Substitutions in an antibody Fv modelled against a Mesorhizobium jarvisii cold shock domain-containing protein

Target sequence: MRTGVVVTWRGDRGFGFIRPDGGDSSDVFVHISNVIGVDELHVGAKVSFDDGVSERTGRPEARNVRLAN

Starting Fv, numbered sequentially along each chain: VH: QVQLLESGAVLARPGTSVKISCKASGFTSPLRYMHWVKQRPGQGLEWIGGNSYSSGTIMYDPKFQGRVTITADTSTSTVFMELSSLRSEDTAVYYCARWVKLRKEYWGQGTLVTVSS VL: DIQMTQSPSSLSASVGDRVTITCKASQDIDGFLSWYQQKPEKAPKSLIYYADRLDDGVPSRFSGSGSGTDYTLTISSLQPEDFATYYCLQGYGSSDTFGGGTKVEIK

In silico complex, binder last:
């Protein structure tokens, strides 16, 4: 479980990117289907998430994404 | 009742401008992620421009850049598309749409613009 | 700009046939492909989003598949109400792009 900030959100297609806290990590892709508790994210939102892998693409993605503090 | 209702058909001359409207009703956030799509008679769909990002940024297809302006009036829940320097190939039906993932997409009924001399 | 090549441009089929329609993107669009149905004189209707997710109220005979650059819409058993033109739309790039359309005619 990591935390980060949403830095990009394309709401019409339901995807964006999370910048992990701590500095040196690449931004992590997030799809709205992996977001829990809300039906949209916004740039600047603080989130908690798990690292995962897309079954469709084999690429890294955020899982169990929730608004944090 | 949720709907997008577009303004009526327009007959215009080449070189002039047209501004068409799309009124959103029944939505809790009616103006977010609004887009415009062109369809010439007997032809396919073309994306013109719209709001894809939560920041509110409006993007335009390069083919329309410089001739199209998309605006909104939040007090009337209405989105506008203005197309200038009209040409004969601008004769088309123009749709507004609201695209939000995990939510039902909505489309206006279309506005016919006819450009003739 | 991301180009979308949709094929075939038209087809004729009988009720009950399996129909497949393809879209190929000029670059990887990471599954951000939607499918739309349009009947004559009507606005388009959303069928599939995110490559393989059915929109609400869409019959289960419709399905989507694909990844990367190659995507497919399948109608498993064509019904009379499926006479329409179908479009794909990529939503990955800074400009959205429709495919050229596929007109499905029922014999």
């Amino acid at each position: 479980m990591r935390t980060g900030v949403v830095v990009t959100w394309r709401g019409d297609r339901g995807f964006g990117f999370i910048r992990p806290d701590g500095g040196d990590s690449s931004d992590v892709f997030v799809h709205i289907s992996n977001v829990i508790g809300v039906d949209e994210l916004h740039v600047g939102a603080k989130v908690s998430f798990d690292d995962g892998v897309s079954e469709r693409t084999g690429r890294p993605e955020a899982r169990n994404v929730r608004l944090a503090n | 009742q949720v709907q997008l209702l577009e303004s009526g058909a327009v007959l215009a001359r080449p070189g002039t401008s047209v501004k068409i409207s799309c009124k959103a009703s029944g939505f809790t956030s009616p103006l977010r992620y609004m887009h415009w799509v062109k369809q010439r008679p007997g032809q396919g769909l073309e994306w013109i421009g719209g709001n894809s990002y939560s920041s509110g940024t409006i993007m335009y297809d390069p083919k329309f850049q410089g001739r199209v302006t998309i605006t909104a009036d939040t007090s009337t829940s209405t989105v506008f598309m203005e197309l200038s320097s009209l040409r004969s190939e601008d004769t088309a039906v123009y749709y507004c749409a609201r695209w939000v993932k995990l939510r039902k997409e909505y489309w206006g009924q279309g506005t016919l613009v006819t450009v003739s001399s | 700009d991301i180009q979308m090549t949709q094929s075939p441009s038209s087809l004729s089929a009988s009720v009950g046939d399996r129909v497949t329609i393809t879209c190929k993107a000029s670059q990887d669009i990471d599954g951000f492909l939607s499918w739309y149905q349009q009947k004559p004189e009507k606005a388009p209707k959303s069928l599939i989003y995110y490559a393989d997710r059915l929109d609400d109220g869409v019959p289960s005979r419709f399905s989507g598949s694909g990844s990367g650059t190659d995507y497919t819409l399948t109608i498993s058993s064509l019904q009379p109400e499926d006479f329409a033109t179908y479009y794909c739309l990529q939503g990955y790039g800074s400009s959205d792009t429709f495919g050229g359309g596929t007109k499905v005619e029922i014999k």

All structures and binding effects were predicted from computer models of the interface, and none was measured.

1. Heavy-chain H35->Y/Y53->R/K101->V changed three CDRs. H35 had hydrogen-bonded to target D12, Y53 had packed against target R10, and K101 against target R13 and G14. Predicted affinity decreased sharply, and the starting sequence remained the parent. The variant could not be placed reliably on the target, so the loss could not be traced to any one substitution.

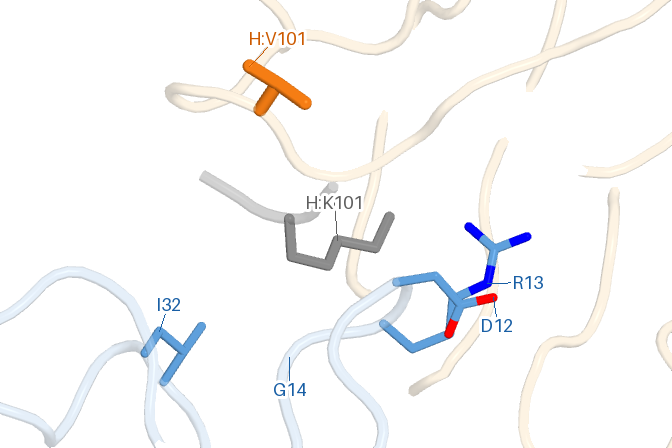
Heavy-chain K101->V overlaid on the parent pose near target D12, R13, G14 and I32, with the old side chain gray, the new one orange and target residues blue. Each close-up shows one of several predicted models, with close polar atoms joined by dashes; the text follows the consensus of the predictions, so the two can differ.

2. In heavy-chain Y33->R/Y53->V/S54->T, the original Y33 (CDR-H1) had rested on target G11 and D12 and hydrogen-bonded to target E40. In CDR-H2, Y53 had contacted target R10, and S54 had paired backbones with target W9. The combination was expected to hurt binding and was dropped. Its pose was uncertain, although removing two interface aromatic rings may have contributed.

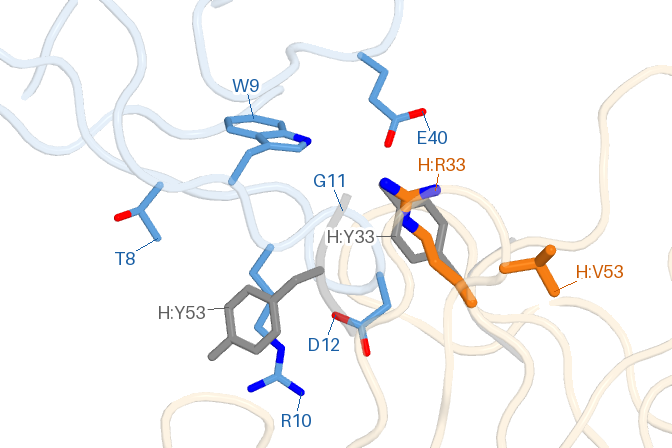
Heavy-chain Y33->R/Y53->V overlaid on the parent pose beside target T8, W9, R10, G11, D12 and E40.

3. Light-chain G31->I replaced a CDR-L1 glycine that only grazed target R56. Predicted affinity increased greatly, and this variant became the parent sequence. I31 packed against R56, while light-chain Y50 exchanged its packing there for a hydrogen bond to the target R13 backbone. Light-chain D30 also gained packing on target R59, and heavy-chain S54 a hydrogen bond to the target L41 backbone. Isoleucine probably filled empty space along the arginine's aliphatic stem.

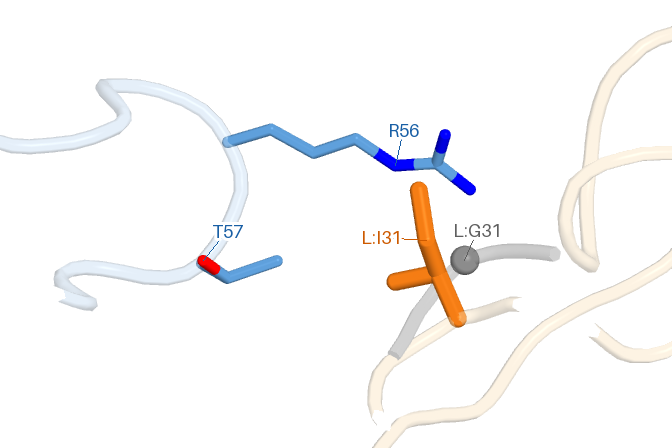
Light-chain G31->I with target R56 and T57.

4. Heavy-chain W99->I altered a CDR-H3 tryptophan that lay against target R13. The substitution was predicted to improve binding and was carried forward. I99 packed against target D12 instead, suggesting that a smaller side chain fitted this target loop more easily than the bulky indole.

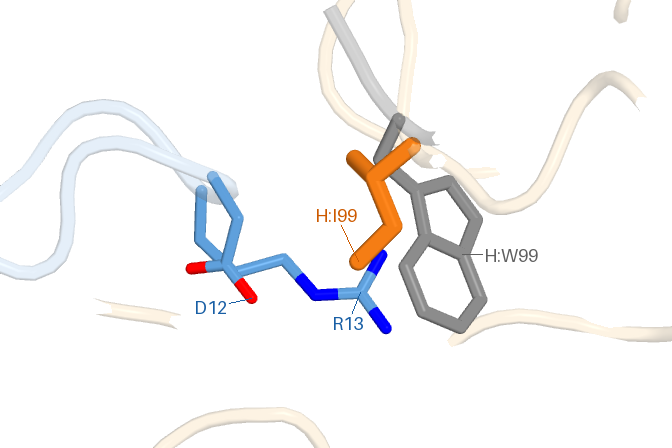
Heavy-chain W99->I with target D12 and R13.

5. Heavy-chain H35->G/N51->G was combined with light-chain R53->Y. H35 had supplied a hydrogen bond to target D12, N51 (CDR-H2) had only brushed that residue, and R53 (CDR-L2) had sat near the like-charged target R56. A large decrease in predicted affinity followed, and the parent sequence was kept. No dependable pose emerged. Both this variant and variant 1 removed H35, hinting that its hydrogen bond mattered, but neither isolated it.

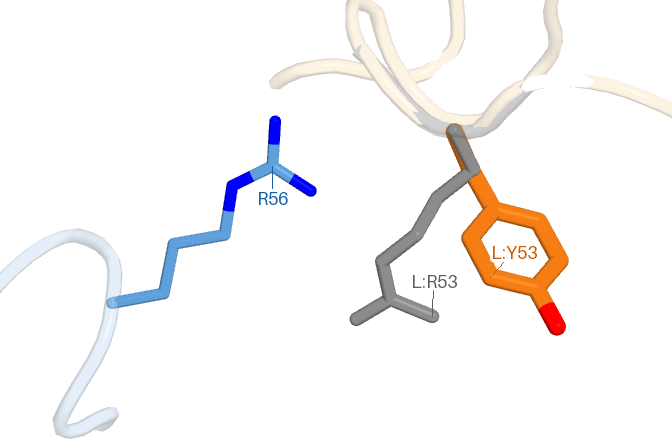
Light-chain R53->Y overlaid on the parent pose near target R56.

6. Light-chain D30->S/A51->L/L89->G involved one residue from each light-chain CDR. D30 had packed against target R59 and formed a salt bridge with it, whereas A51 and L89 had marginal contact with target R56 and R13, respectively. The set was predicted to impair binding and was not retained. S30 scarcely reached R59, L51 still only grazed R56, and G89 made no stable target contact. The weakened R59 contact or a cavity left by L89 could have been responsible.

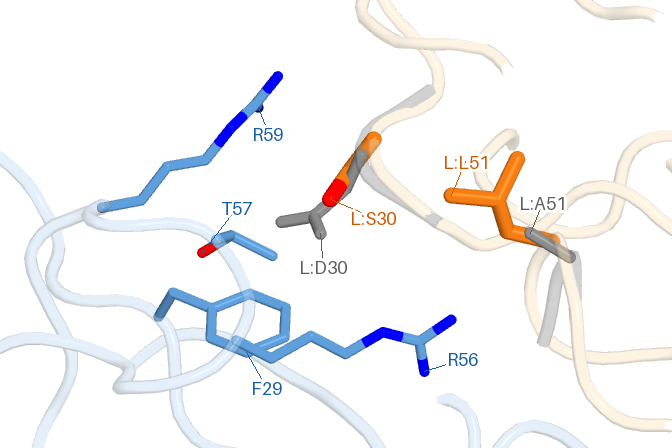
Light-chain D30->S/A51->L with target F29, R56, T57 and R59.

7. Heavy-chain N51->D accompanied light-chain D30->N/R53->K. In the parent sequence, N51 skimmed target D12, D30 formed its salt bridge with target R59, and R53 lay near target R56. Together the substitutions were expected to help, and all three were carried forward. N30 packed against target F29 and R59, while D51 remained peripheral and K53 still placed a positive charge near R56. Heavy-chain S54 shifted from target E40 and L41 to W9 and H42, and heavy-chain R32 lost a salt bridge to target E40. Broader packing at light-chain position 30 was a plausible contributor, though this variant could not establish that.

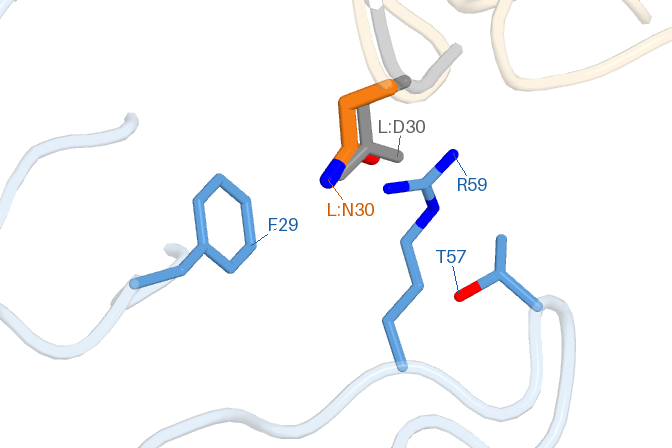
Light-chain D30->N with target F29, T57 and R59.

8. Light-chain I31->E put an acid in place of the isoleucine packed against target R56. Predicted affinity decreased, so I31 stayed. E31 contacted target T57 and formed a salt bridge with target R59, but the R56 packing disappeared, as did the hydrogen bonds from light-chain Y50 to target H31 and the R13 backbone. An exposed ion pair apparently could not repay those losses.

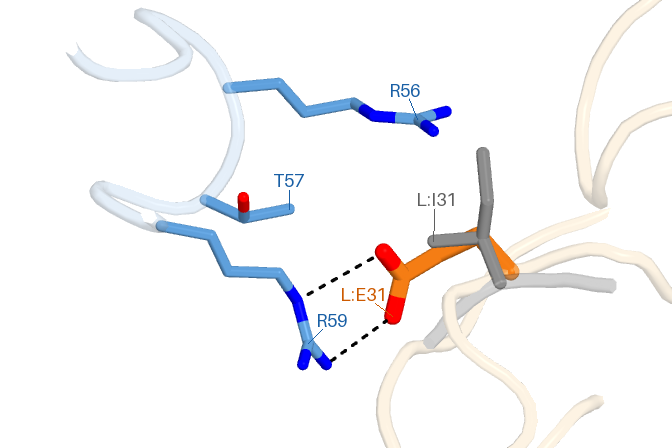
Light-chain I31->E with target R56, T57 and R59.

9. Light-chain F32->L changed the CDR-L1 ring that lay against target R13, F15 and F29. This was expected to hurt binding, and F32 was retained. L32 still met both target phenylalanines but no longer packed on R13. A broad, flat ring probably matched this aromatic patch better than a branched aliphatic group.

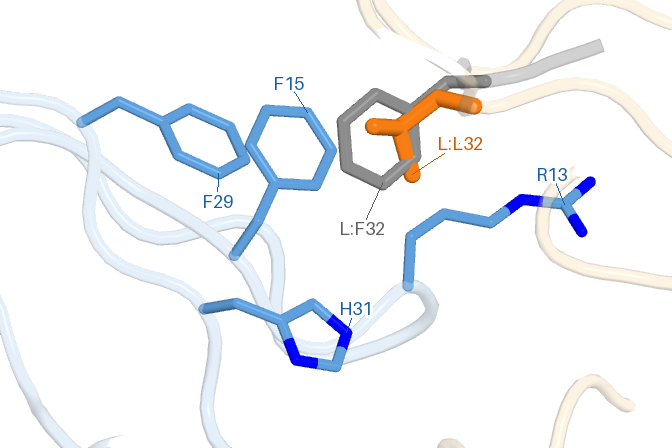
Light-chain F32->L with target R13, F15, F29 and H31.

10. Light-chain G93->V added a side chain in CDR-L3, where the glycine backbone had hydrogen-bonded to target R10. Predicted affinity was essentially unchanged, and the parent sequence stood. V93 packed against target F17, and the backbone bond to R10 passed to light-chain Y92. The rearranged contacts appeared to be an even trade.

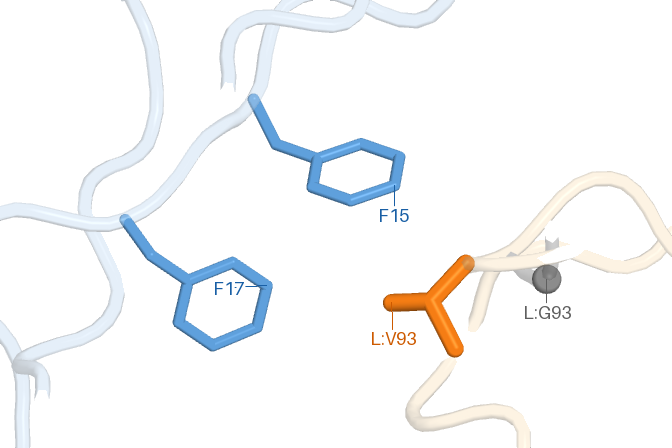
Light-chain G93->V with target F15 and F17.

11. Heavy-chain Y33->L replaced the tyrosine that covered target G11 and D12 and hydrogen-bonded to target E40. The variant was predicted to impair binding and was set aside. L33 preserved the packing but had no hydroxyl for E40. Backbone hydrogen bonds from heavy-chain S52 to target D12 and heavy-chain S54 to target W9 also vanished, suggesting that tyrosine helped hold CDR-H2 in register.

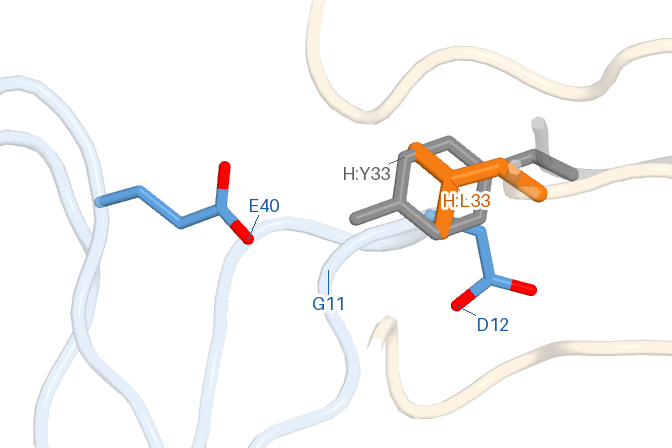
Heavy-chain Y33->L with target G11, D12 and E40.

12. Heavy-chain I99->H altered a residue that by now contacted both target D12 and R13. It was expected to make little difference, and I99 was kept. H99 packed against the same pair, while light-chain S34 gained a hydrogen bond to R13 and light-chain F32 lost its packing there. Since both isoleucine and histidine are smaller than tryptophan, size seemed more important here than polarity.

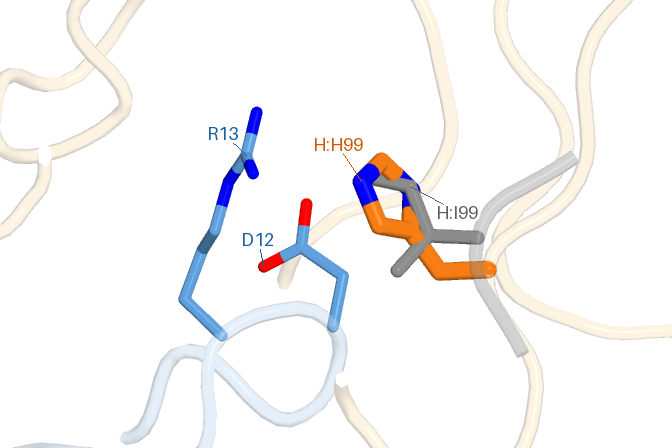
Heavy-chain I99->H with target D12 and R13.

13. Light-chain N30->D restored the original aspartate where asparagine had packed against target F29 and R59. Predicted affinity decreased, leaving N30 in place. D30 only skimmed target F29, T57 and R59, and its earlier salt bridge did not return. In CDR-H3, K101 gained contacts with target G11 to R13, but L102 left target G14 and E105 lost its salt bridge to R13. A neutral amide probably sat more comfortably beside F29 than a carboxylate, supporting a role for N30 in variant 7.

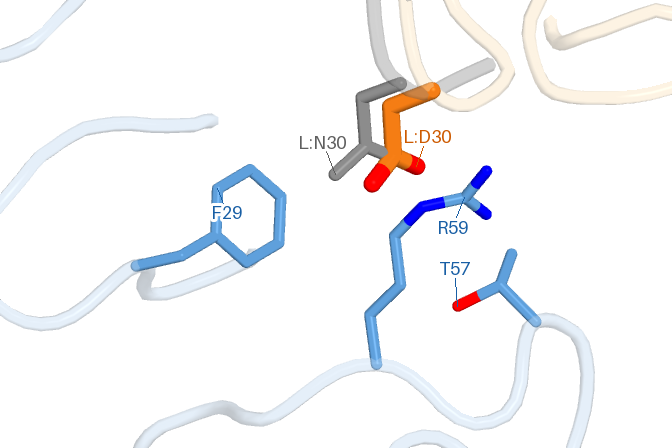
Light-chain N30->D with target F29, T57 and R59.

14. Heavy-chain Y33->N placed a short polar side chain where tyrosine had spanned target G11, D12 and E40. The substitution was expected to hurt and was not adopted. N33 packed only against D12, and heavy-chain S52 again lost its backbone bond to that residue. Taken with variant 11, this suggested that the site needed both tyrosine's broad ring and its far-reaching hydroxyl.

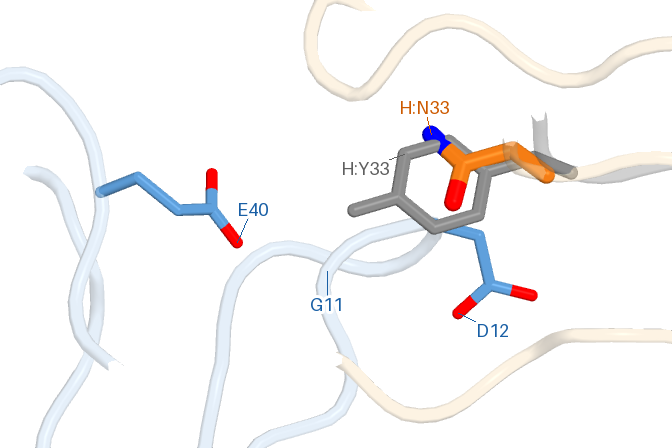
Heavy-chain Y33->N with target G11, D12 and E40.

15. Heavy-chain D51->H changed a CDR-H2 residue in faint contact with target D12. Predicted affinity stayed about level, and D51 was retained. H51 had no lasting target contact. Heavy-chain S52 lost hydrogen bonds to target R10, G11 and D12, while heavy-chain R32 gained a salt bridge to target D39. These changes did not readily explain the neutral outcome.

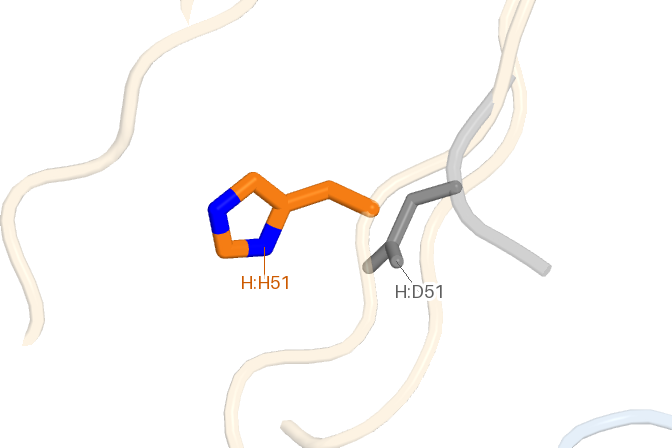
Heavy-chain D51->H, with no target residue near enough to be drawn.

The best design was variant 7, carrying heavy-chain N51->D/W99->I and light-chain D30->N/G31->I/R53->K. Its interface was modelled with confidence, and its predicted affinity was far above that of the starting Fv.

Final sequence: VH: QVQLLESGAVLARPGTSVKISCKASGFTSPLRYMHWVKQRPGQGLEWIGGDSYSSGTIMYDPKFQGRVTITADTSTSTVFMELSSLRSEDTAVYYCARIVKLRKEYWGQGTLVTVSS VL: DIQMTQSPSSLSASVGDRVTITCKASQDINIFLSWYQQKPEKAPKSLIYYADKLDDGVPSRFSGSGSGTDYTLTISSLQPEDFATYYCLQGYGSSDTFGGGTKVEIK

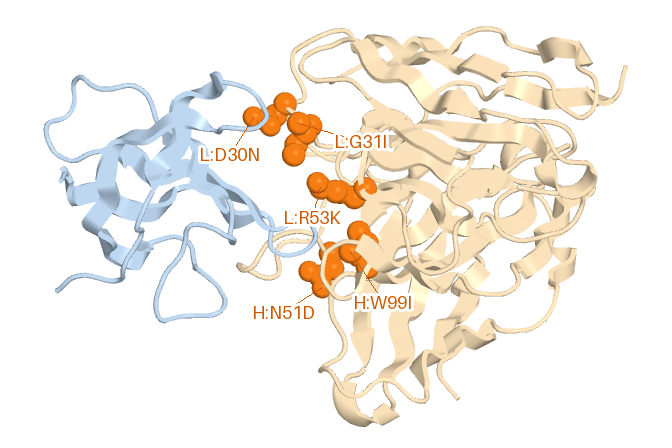
The final complex, with the target pale blue, the binder pale orange and side chains that differ from the start as orange spheres.

Overall, the predictions favored a binder that gripped two regions of the target. Around target W9 to R13, they favored tyrosine at heavy-chain 33, reaching target E40, and a medium-sized side chain such as isoleucine or histidine at heavy-chain 99. Heavy-chain H35, S52, Y53 and S54 completed this grip, with salt bridges from heavy-chain E105 to target R13 and light-chain D96 to target R10, although none of these was substituted alone. Across target F15, F29, R56 and R59, the predictions favored a neutral amide at light-chain 30, a branched hydrophobic side chain at 31 and an aromatic ring at 32. Heavy-chain 51 and light-chain 93 tolerated the single substitutions tried.

The models argued against shrinking heavy-chain Y33 or light-chain F32, against tryptophan at heavy-chain 99 and, less certainly, against removing heavy-chain H35. They also disfavored leaving light-chain 31 as glycine or placing acids at light-chain 30 and 31: beside target R56 and R59, close packing was predicted to be worth more than an added opposite charge.